# Fitting a nanobody to the helices of an ABC transmembrane domain

How can a binder grip a helical surface where greasy side chains lie among amides, hydroxyls and a carboxylate? Covering nonpolar groups is generally favorable, but each polar group taken out of water needs a new partner. That is the problem posed by this site on an ABC transmembrane type-1 domain-containing protein from Rhodobacterales.

Target sequence: MGALLPLFRILPPLLVFYGTLLTFANIVALRNTASIGGGIDASILTELRITYLTGLVQTFDGMFYYFALAALVTAANRYLEKEFG

Starting nanobody: QVQLVESGGGLVQPGRSLRLSCAASGYPGIILYEAWYRQAPGKQRELVASIFYTGKTNYADSVKGRFTISRDNGKNTVYLQMNSLKPEDTAVYYCNVNNLDYWGQGTQVTVSS

Folding the sequences together gives this model.
Amino acid sequence: MGALLPLFRILPPLLVFYGTLLTFANIVALRNTASIGGGIDASILTELRITYLTGLVQTFDGMFYYFALAALVTAANRYLEKEFG
Amino acid sequence: QVQLVESGGGLVQPGRSLRLSCAASGYPGIILYEAWYRQAPGKQRELVASIFYTGKTNYADSVKGRFTISRDNGKNTVYLQMNSLKPEDTAVYYCNVNNLDYWGQGTQVTVSS
């Protein structure tokens, strides 16, 4: 009980921090992968397009997951404090 | 804190094979693109082989049919199988992730009779 409450208080900012770090890393990956040059032909161009779209989806998915989870934990903490605090 | 560790290089006779490995660690984002480059003394670094997230591979003309890039699903490890090695393949080989301007120490491959 007591040892778990402090973890729930610090969890939302840790989730936001990690989500931000991950989003930044994924944006860098998208930019660098999109800039691959030299020797481009039709098969490579198609793979770059698919790879970029996949990376966009996963960047959004990762960002949404961690930020939404932080919001849900925050809401749950506020509810528990109101009901039992 | 990204670490790229290349291994598997050595001195071999022409016609023999080597398998290079690259372990990537400390990278928090998605890996969309992995590649092997090589640099011979006095030359610019050149792309040897690459693999996209989709699994599609690309090879330099000088190594097509002889080299194969692959990756270990579930691990951040990429391999370069080098068959029918030639003296012209002598170089330091580097791996690269997501076209980042970050390079490990590389692994030396020397092909001589």

All structures and binding outcomes here are computed predictions, not measurements. Numbering runs sequentially along each chain and follows no antibody scheme. Mutations are always in the binder, whose recognition loops are CDR1, CDR2 and CDR3. Each variant is made from and compared with the parent, the best design so far.

## Pro28Glu/Asn98Phe

What follows from an acid in CDR1 and an aromatic ring in CDR3? The variant is predicted to bind far worse and is dropped. In the parent, Pro28 grazes target Tyr18, Leu22 and Ala25, while Asn98 rests against target Ala29. The variant cannot be placed reliably, so a misplaced charge and an oversized ring are only possible explanations.

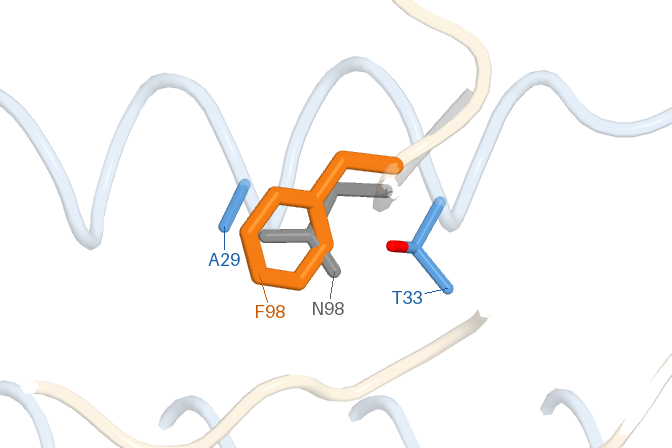
Asn98Phe laid onto the parent's pose near target Ala29 and Thr33, with the old side chain gray, the new one orange and target residues blue. Only one of the repeated predictions is pictured each time, with dashes for its possible hydrogen bonds; the discussion ignores those that don't recur across predictions.

## Gly29Asp/Phe52Trp

How does a CDR1 aspartate fare alongside a larger CDR2 ring? The pair scores far below the parent, which stays. Binder Gly29 lies at the edge of target Leu22, Ala25 and Asn26, and Phe52 covers target Ile44, Glu47 and Leu48. No dependable pose emerges, and either the charge or the bulk could be responsible.

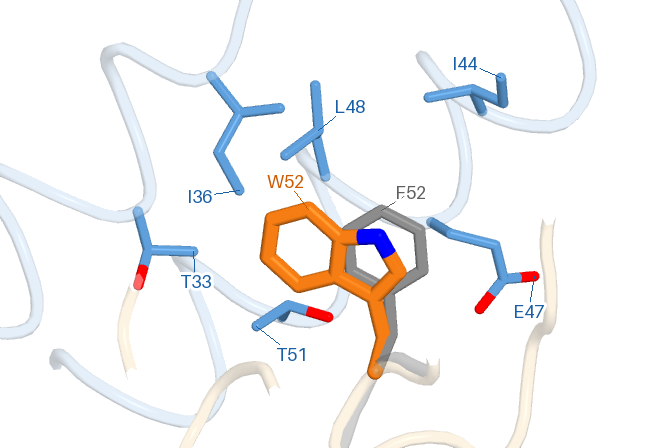
Phe52Trp laid onto the parent's pose, with target Ile44, Glu47, Leu48 and Thr51.

## Phe52His

Can histidine stand in for this phenylalanine? The mutation is predicted to impair binding severely and is not kept. Its new contacts are uncertain, but a smaller, more polar ring probably makes a poor cover for target Ile44 and Leu48.

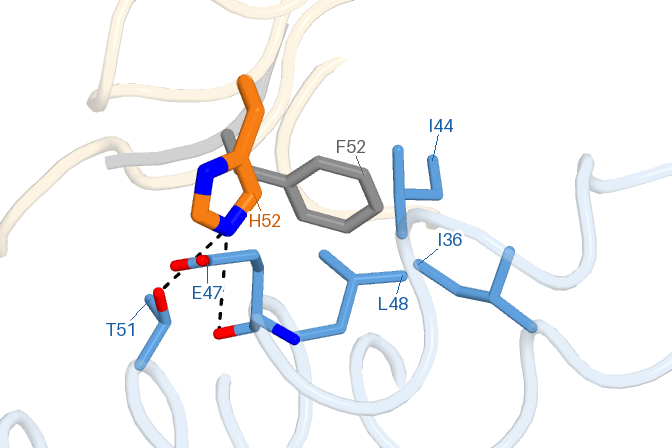
Phe52His beside target Ile44, Glu47 and Leu48.

## Gly29Ile/Asn58Tyr

What does added bulk in both CDR1 and CDR2 do? It is predicted to diminish binding, so the parent remains. Isoleucine adds a branched side chain where there was none, and tyrosine replaces an amide touching target Ile44. Without a trustworthy pose, contacts cannot explain the loss.

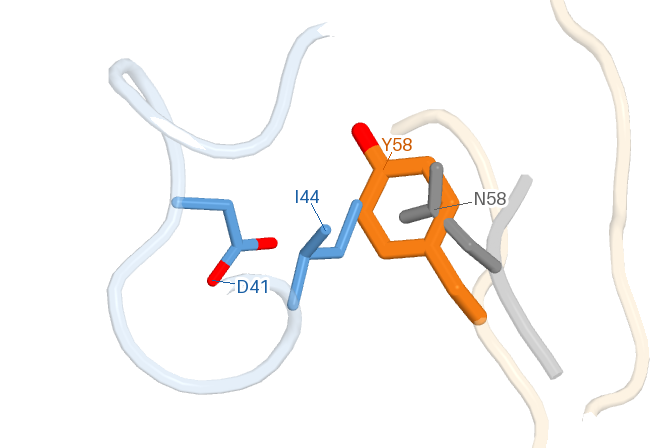
Asn58Tyr near target Asp41 and Ile44.

## Tyr27Met/Tyr33Val

What happens when two CDR1 tyrosines give way to nonaromatic residues? The variant scores below the parent and is set aside. Binder Tyr27 only brushes target Ala25 and Ala29, whereas Tyr33 leans on target Ile36. Valine may be too short to reach that partner, but the pose is uncertain and neither mutation is tested alone.

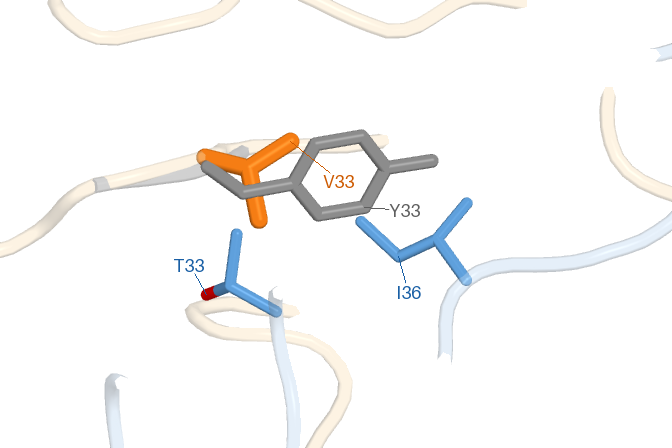
Tyr33Val laid onto the parent's pose, with target Thr33 and Ile36.

## Gly29Val

Does valine alone at position 29 make a difference? Predicted binding is about the same, and glycine stays. Valine settles against target Ala25 and Asn26, and binder Ile30 gains packing against that asparagine, but binder Leu32 loses target Gly55. The gains and the loss may cancel.

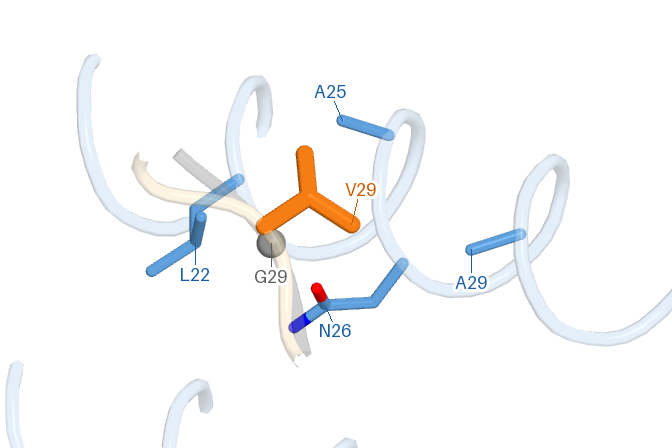
Gly29Val among target Leu22, Ala25, Asn26 and Ala29.

## Phe52Met

Is a flexible nonpolar chain equivalent to the ring at position 52? Methionine is predicted to bind worse and is discarded. It yields no reliable pose, though the penalty is milder than with histidine. This suggests that the surface around target Ile44 and Leu48 favors both hydrophobicity and the shape of a phenyl ring.

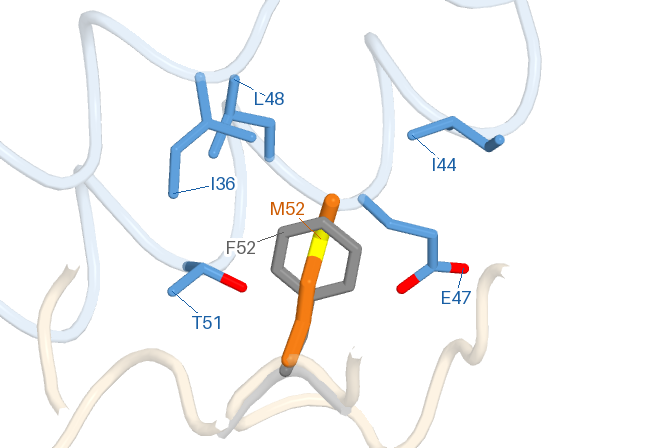
Phe52Met beside target Ile44, Glu47 and Leu48.

## Pro28Met

What does methionine do in place of the CDR1 proline? It is predicted to improve binding, and this variant becomes the parent. Where proline only skims target Tyr18, Leu22 and Ala25, methionine nestles against them and reaches Leu21 too. Its longer nonpolar chain probably buries a hydrophobic patch that proline leaves mostly uncovered.

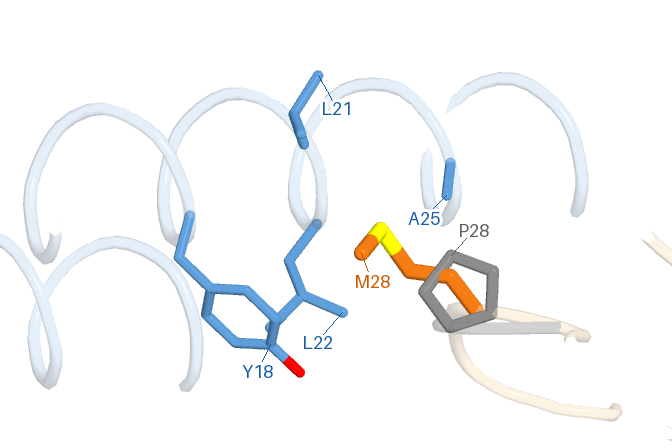
Pro28Met with target Tyr18, Leu21, Leu22 and Ala25.

## Gly29Met/Leu32Glu

How does CDR1 respond to another methionine and a glutamate? The pair is predicted to destabilize the complex greatly and is dropped. Binder Leu32 sits centrally, among target Ala29, Leu30, Thr33, Thr51 and Gly55. Burying a carboxylate there is likely to be costly, although the variant has no credible pose and Met29 may contribute.

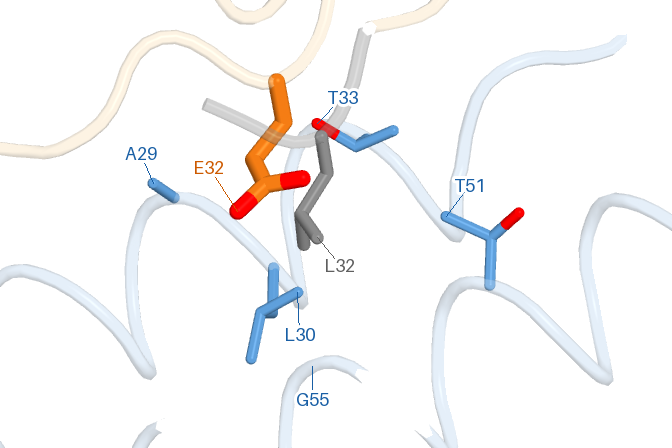
Leu32Glu among target Ala29, Leu30, Thr33, Thr51 and Gly55.

## Asn58Phe/Leu100Gln

What if CDR2 gains a ring while CDR3 gains an amide? The variant scores above the parent and replaces it. Asn58 meets only target Ile44, while Phe58 spreads across target Ser43, Ile44 and Glu47. Gln100, like the leucine before it, makes only glancing contact with target Asn32. The ring's broader coverage is a plausible reason, but the two effects are not separated.

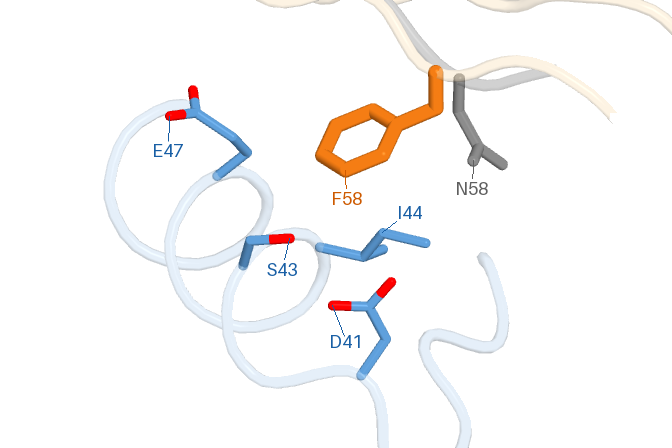
Asn58Phe with target Asp41, Ser43, Ile44 and Glu47.

## Asn98Glu/Asn99Ser

Are other polar residues interchangeable with these CDR3 asparagines? This variant is predicted to bind far worse, leaving the parent in place. Glu98 keeps target Ala29 and adds Asn32. However, binder Asn99 hydrogen-bonds to target Ser35 and the Asn32 backbone and touches Ile36, and the shorter serine gives up all of this. Those losses may explain the result, perhaps along with the new charge.

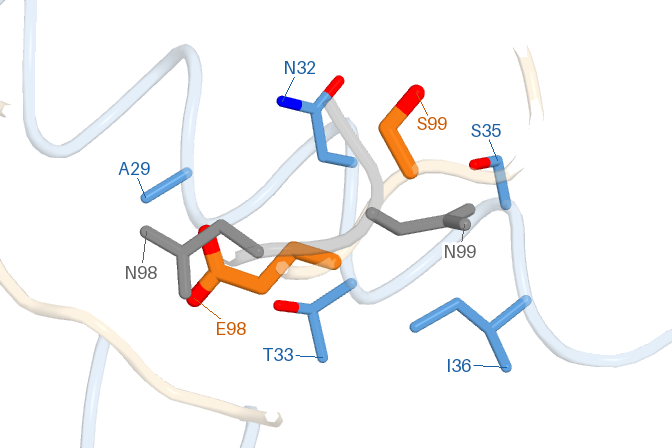
Asn98Glu/Asn99Ser with target Ala29, Asn32, Thr33, Ser35 and Ile36.

## Ile30Leu/Tyr53Gln

What comes of moving a branch in CDR1 and trading a CDR2 ring for an amide? Together they are predicted to boost binding, and both are carried forward. Binder Leu30 keeps the backbone hydrogen bond to target Asn26 and the packing against Asn26 and Gln58, and adds Gly55. Gln53 gives up tyrosine's contact with target Thr54 but still hydrogen-bonds to Gln58. A backbone hydrogen bond also appears between binder Asn98 and target Thr33, suggesting a snugger fit that could stem from either mutation.

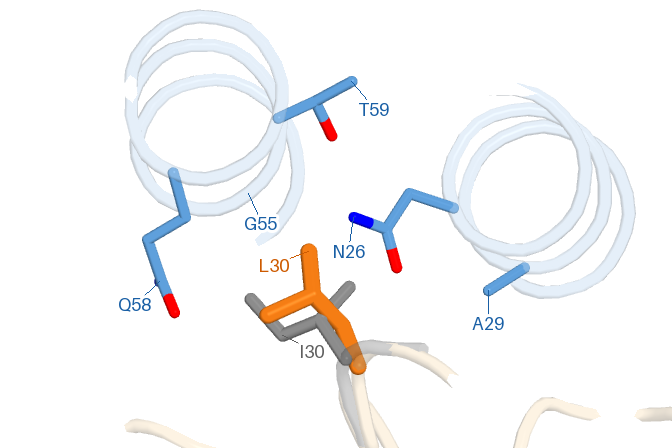
Ile30Leu with target Asn26, Gly55 and Gln58.

## Phe52Tyr/Gln53Ser

How do two new hydroxyls in CDR2 fare? The variant scores about level with the parent, which is retained. Tyr52 covers target Glu47, Leu48 and Thr51, just as Phe52 now does, consistent with the shared ring being what matters. Ser53 loses the hydrogen bond to target Gln58, and binder Asn98 loses its backbone bond to target Thr33, at little apparent net cost.

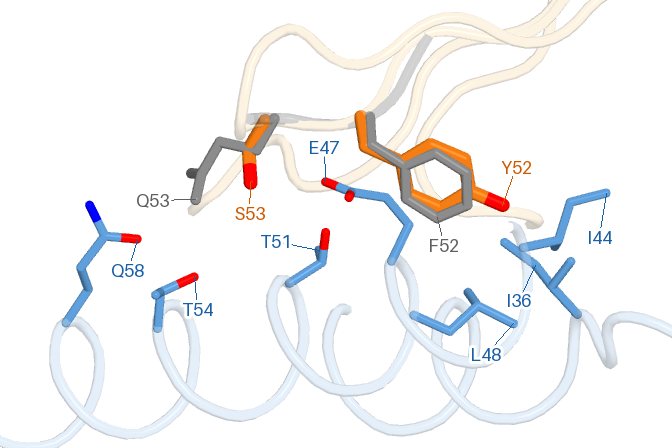
Phe52Tyr/Gln53Ser with target Glu47, Leu48, Thr51 and Gln58.

## Leu30His

Does an imidazole suit binder position 30? It is predicted to impair binding, so leucine stays. Histidine preserves the backbone hydrogen bond and the contacts with target Asn26 and Gln58, but loses Gly55. Leucine seems better shaped for the hollow that this glycine leaves on the helix.

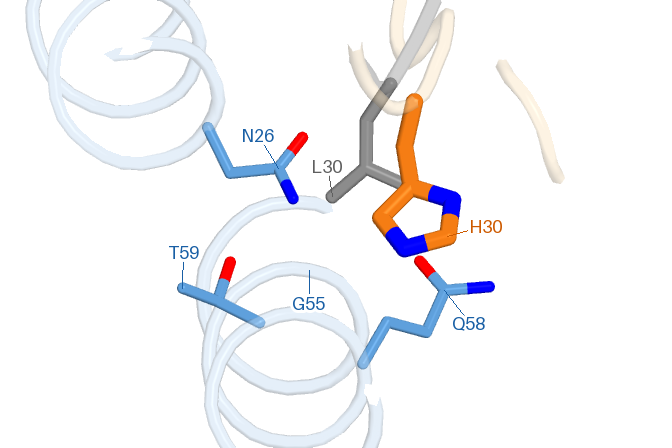
Leu30His with target Asn26, Gly55, Gln58 and Thr59.

## Leu32Asn/Gln100Leu

What if an amide enters CDR1 as leucine returns to CDR3? The variant scores far below the parent and is rejected. Of the old leucine's partners, target Ala29, Leu30, Thr33 and Thr51, asparagine keeps only Leu30. Nearby, binder Met28 loses target Leu21 and Leu22, and binder Leu30 loses target Gly55. Position 100 still meets target Asn32, so a loosened CDR1 is the likelier cause.

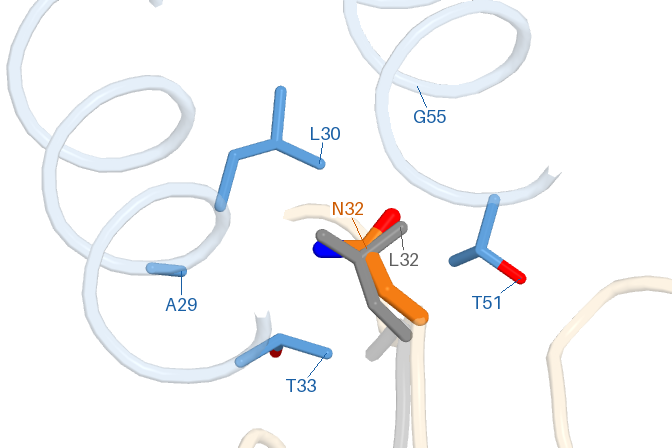
Leu32Asn among target Ala29, Leu30, Thr33 and Thr51.

## Tyr33Ser/Phe58Tyr

What results from removing a tyrosine in CDR1 and creating one in CDR2? The pair is predicted to diminish binding and is not adopted. Ser33 scarcely reaches target Ile36, and Tyr58 keeps target Ile44 but loses Ser43 and Glu47. Binder Asn98 also loses its bond to target Thr33, and Gln100 its contact with target Asn32. Reduced coverage at either mutated site could be responsible.

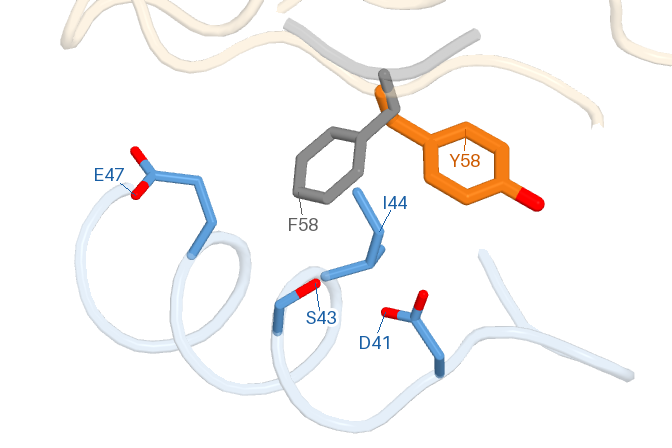
Phe58Tyr with target Asp41, Ser43, Ile44 and Glu47.

## Leu30Ile/Phe52Gly

How does restoring isoleucine combine with a glycine in CDR2? The variant is predicted to bind far worse, and the parent stands. No convincing pose is found. Glycine removes the whole ring that covers target Glu47, Leu48 and Thr51, probably the larger cost, while isoleucine may forfeit the contact with target Gly55.

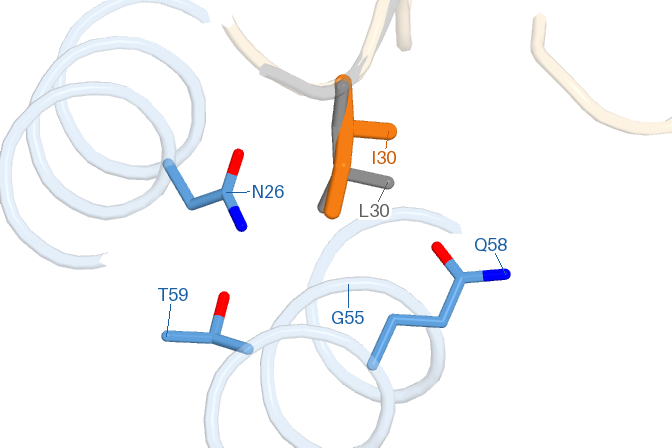
Leu30Ile with target Asn26, Gly55, Gln58 and Thr59.

## Thr54Ser/Asn98Leu

What is the effect of trimming a CDR2 methyl group and making CDR3 greasier? These mutations are predicted to destabilize the complex and are left behind. Ser54 still hydrogen-bonds to target Glu47 but loses threonine's packing against it. Leu98 keeps target Ala29 without the backbone bond to Thr33. Binder Leu32 also loses that threonine, and Asn99 loses its bonds to target Asn32 and Ser35, which suggests that CDR3 has shifted.

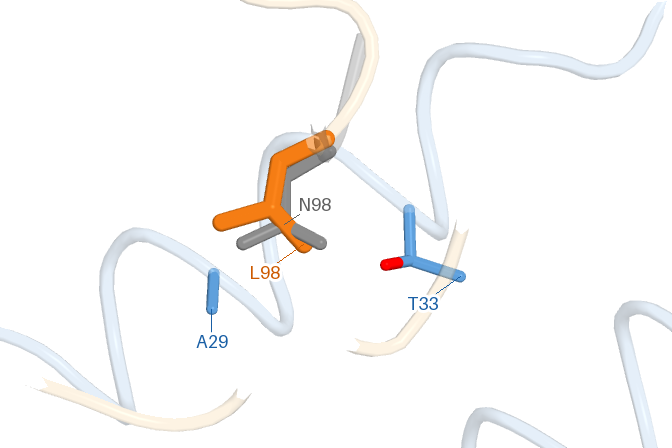
Asn98Leu near target Ala29 and Thr33.

## Met28Phe/Gln100Leu

What do a ring at position 28 and leucine at 100 bring? Predicted binding hardly changes, so the parent is kept. Phe28 covers target Tyr18, Leu21 and Leu22, as methionine now does, and adds Ala25. Leu100 meets target Asn32 as glutamine does. Unless opposing effects cancel, both swaps are tolerated, which further implicates Leu32Asn in the earlier loss.

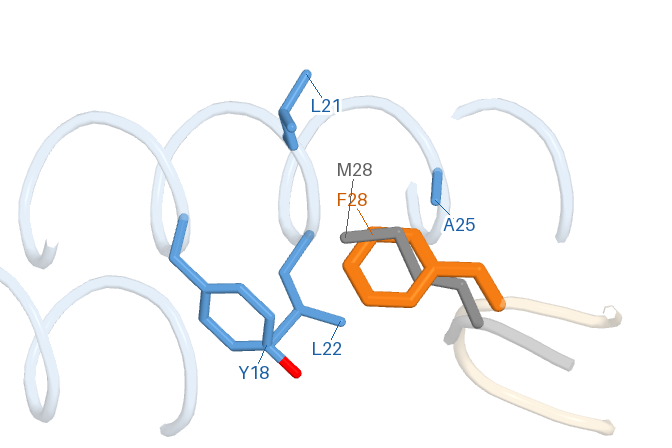
Met28Phe with target Tyr18, Leu21, Leu22 and Ala25.

## Pro28Met/Ile30Leu/Tyr53Gln/Asn58Phe/Leu100Gln

The best design overall carries these five mutations. It is predicted to bind far better than the starting nanobody, with moderate confidence in its modelled interface.

Final sequence: QVQLVESGGGLVQPGRSLRLSCAASGYMGLILYEAWYRQAPGKQRELVASIFQTGKTFYADSVKGRFTISRDNGKNTVYLQMNSLKPEDTAVYYCNVNNQDYWGQGTQVTVSS

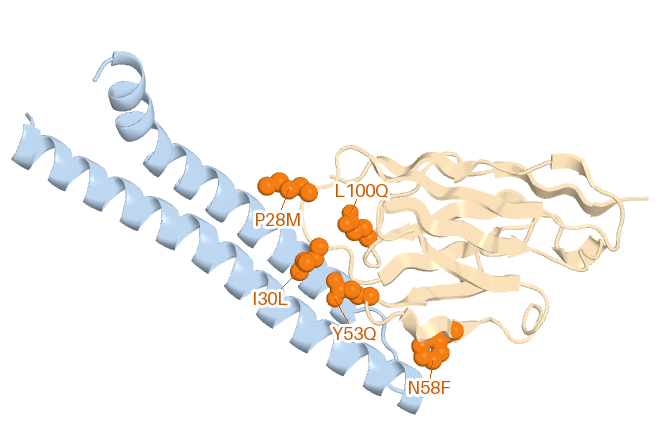
The whole final complex, with the target pale blue, the binder pale orange and side chains that differ from the start as orange spheres.

What does this target want from a binder? The predictions favor nonpolar side chains fitted to its helices. At the center are leucine at binder position 32 and a six-membered aromatic ring at 52, either phenylalanine or apparently tyrosine. Methionine at 28 covers the patch around target Leu22 and gives the only gain traced to a single mutation, though phenylalanine seems to serve too. Leucine at 30, tyrosine at 33 and phenylalanine at 58 extend the coverage, on evidence mostly from paired mutations.

Around this packing, the favored design supplies neutral hydrogen-bonding groups: binder Asn98 and Asn99 along target Asn32 to Ser35, and binder Thr54 against target Glu47. Positions 53 and 100 look more forgiving. The predictions argue against polar or charged residues at 32, histidine at 30, and histidine, methionine or glycine at 52. More tentatively, they discourage acids at 28 and 29, tyrosine at 58 and replacement of Asn98 or Asn99.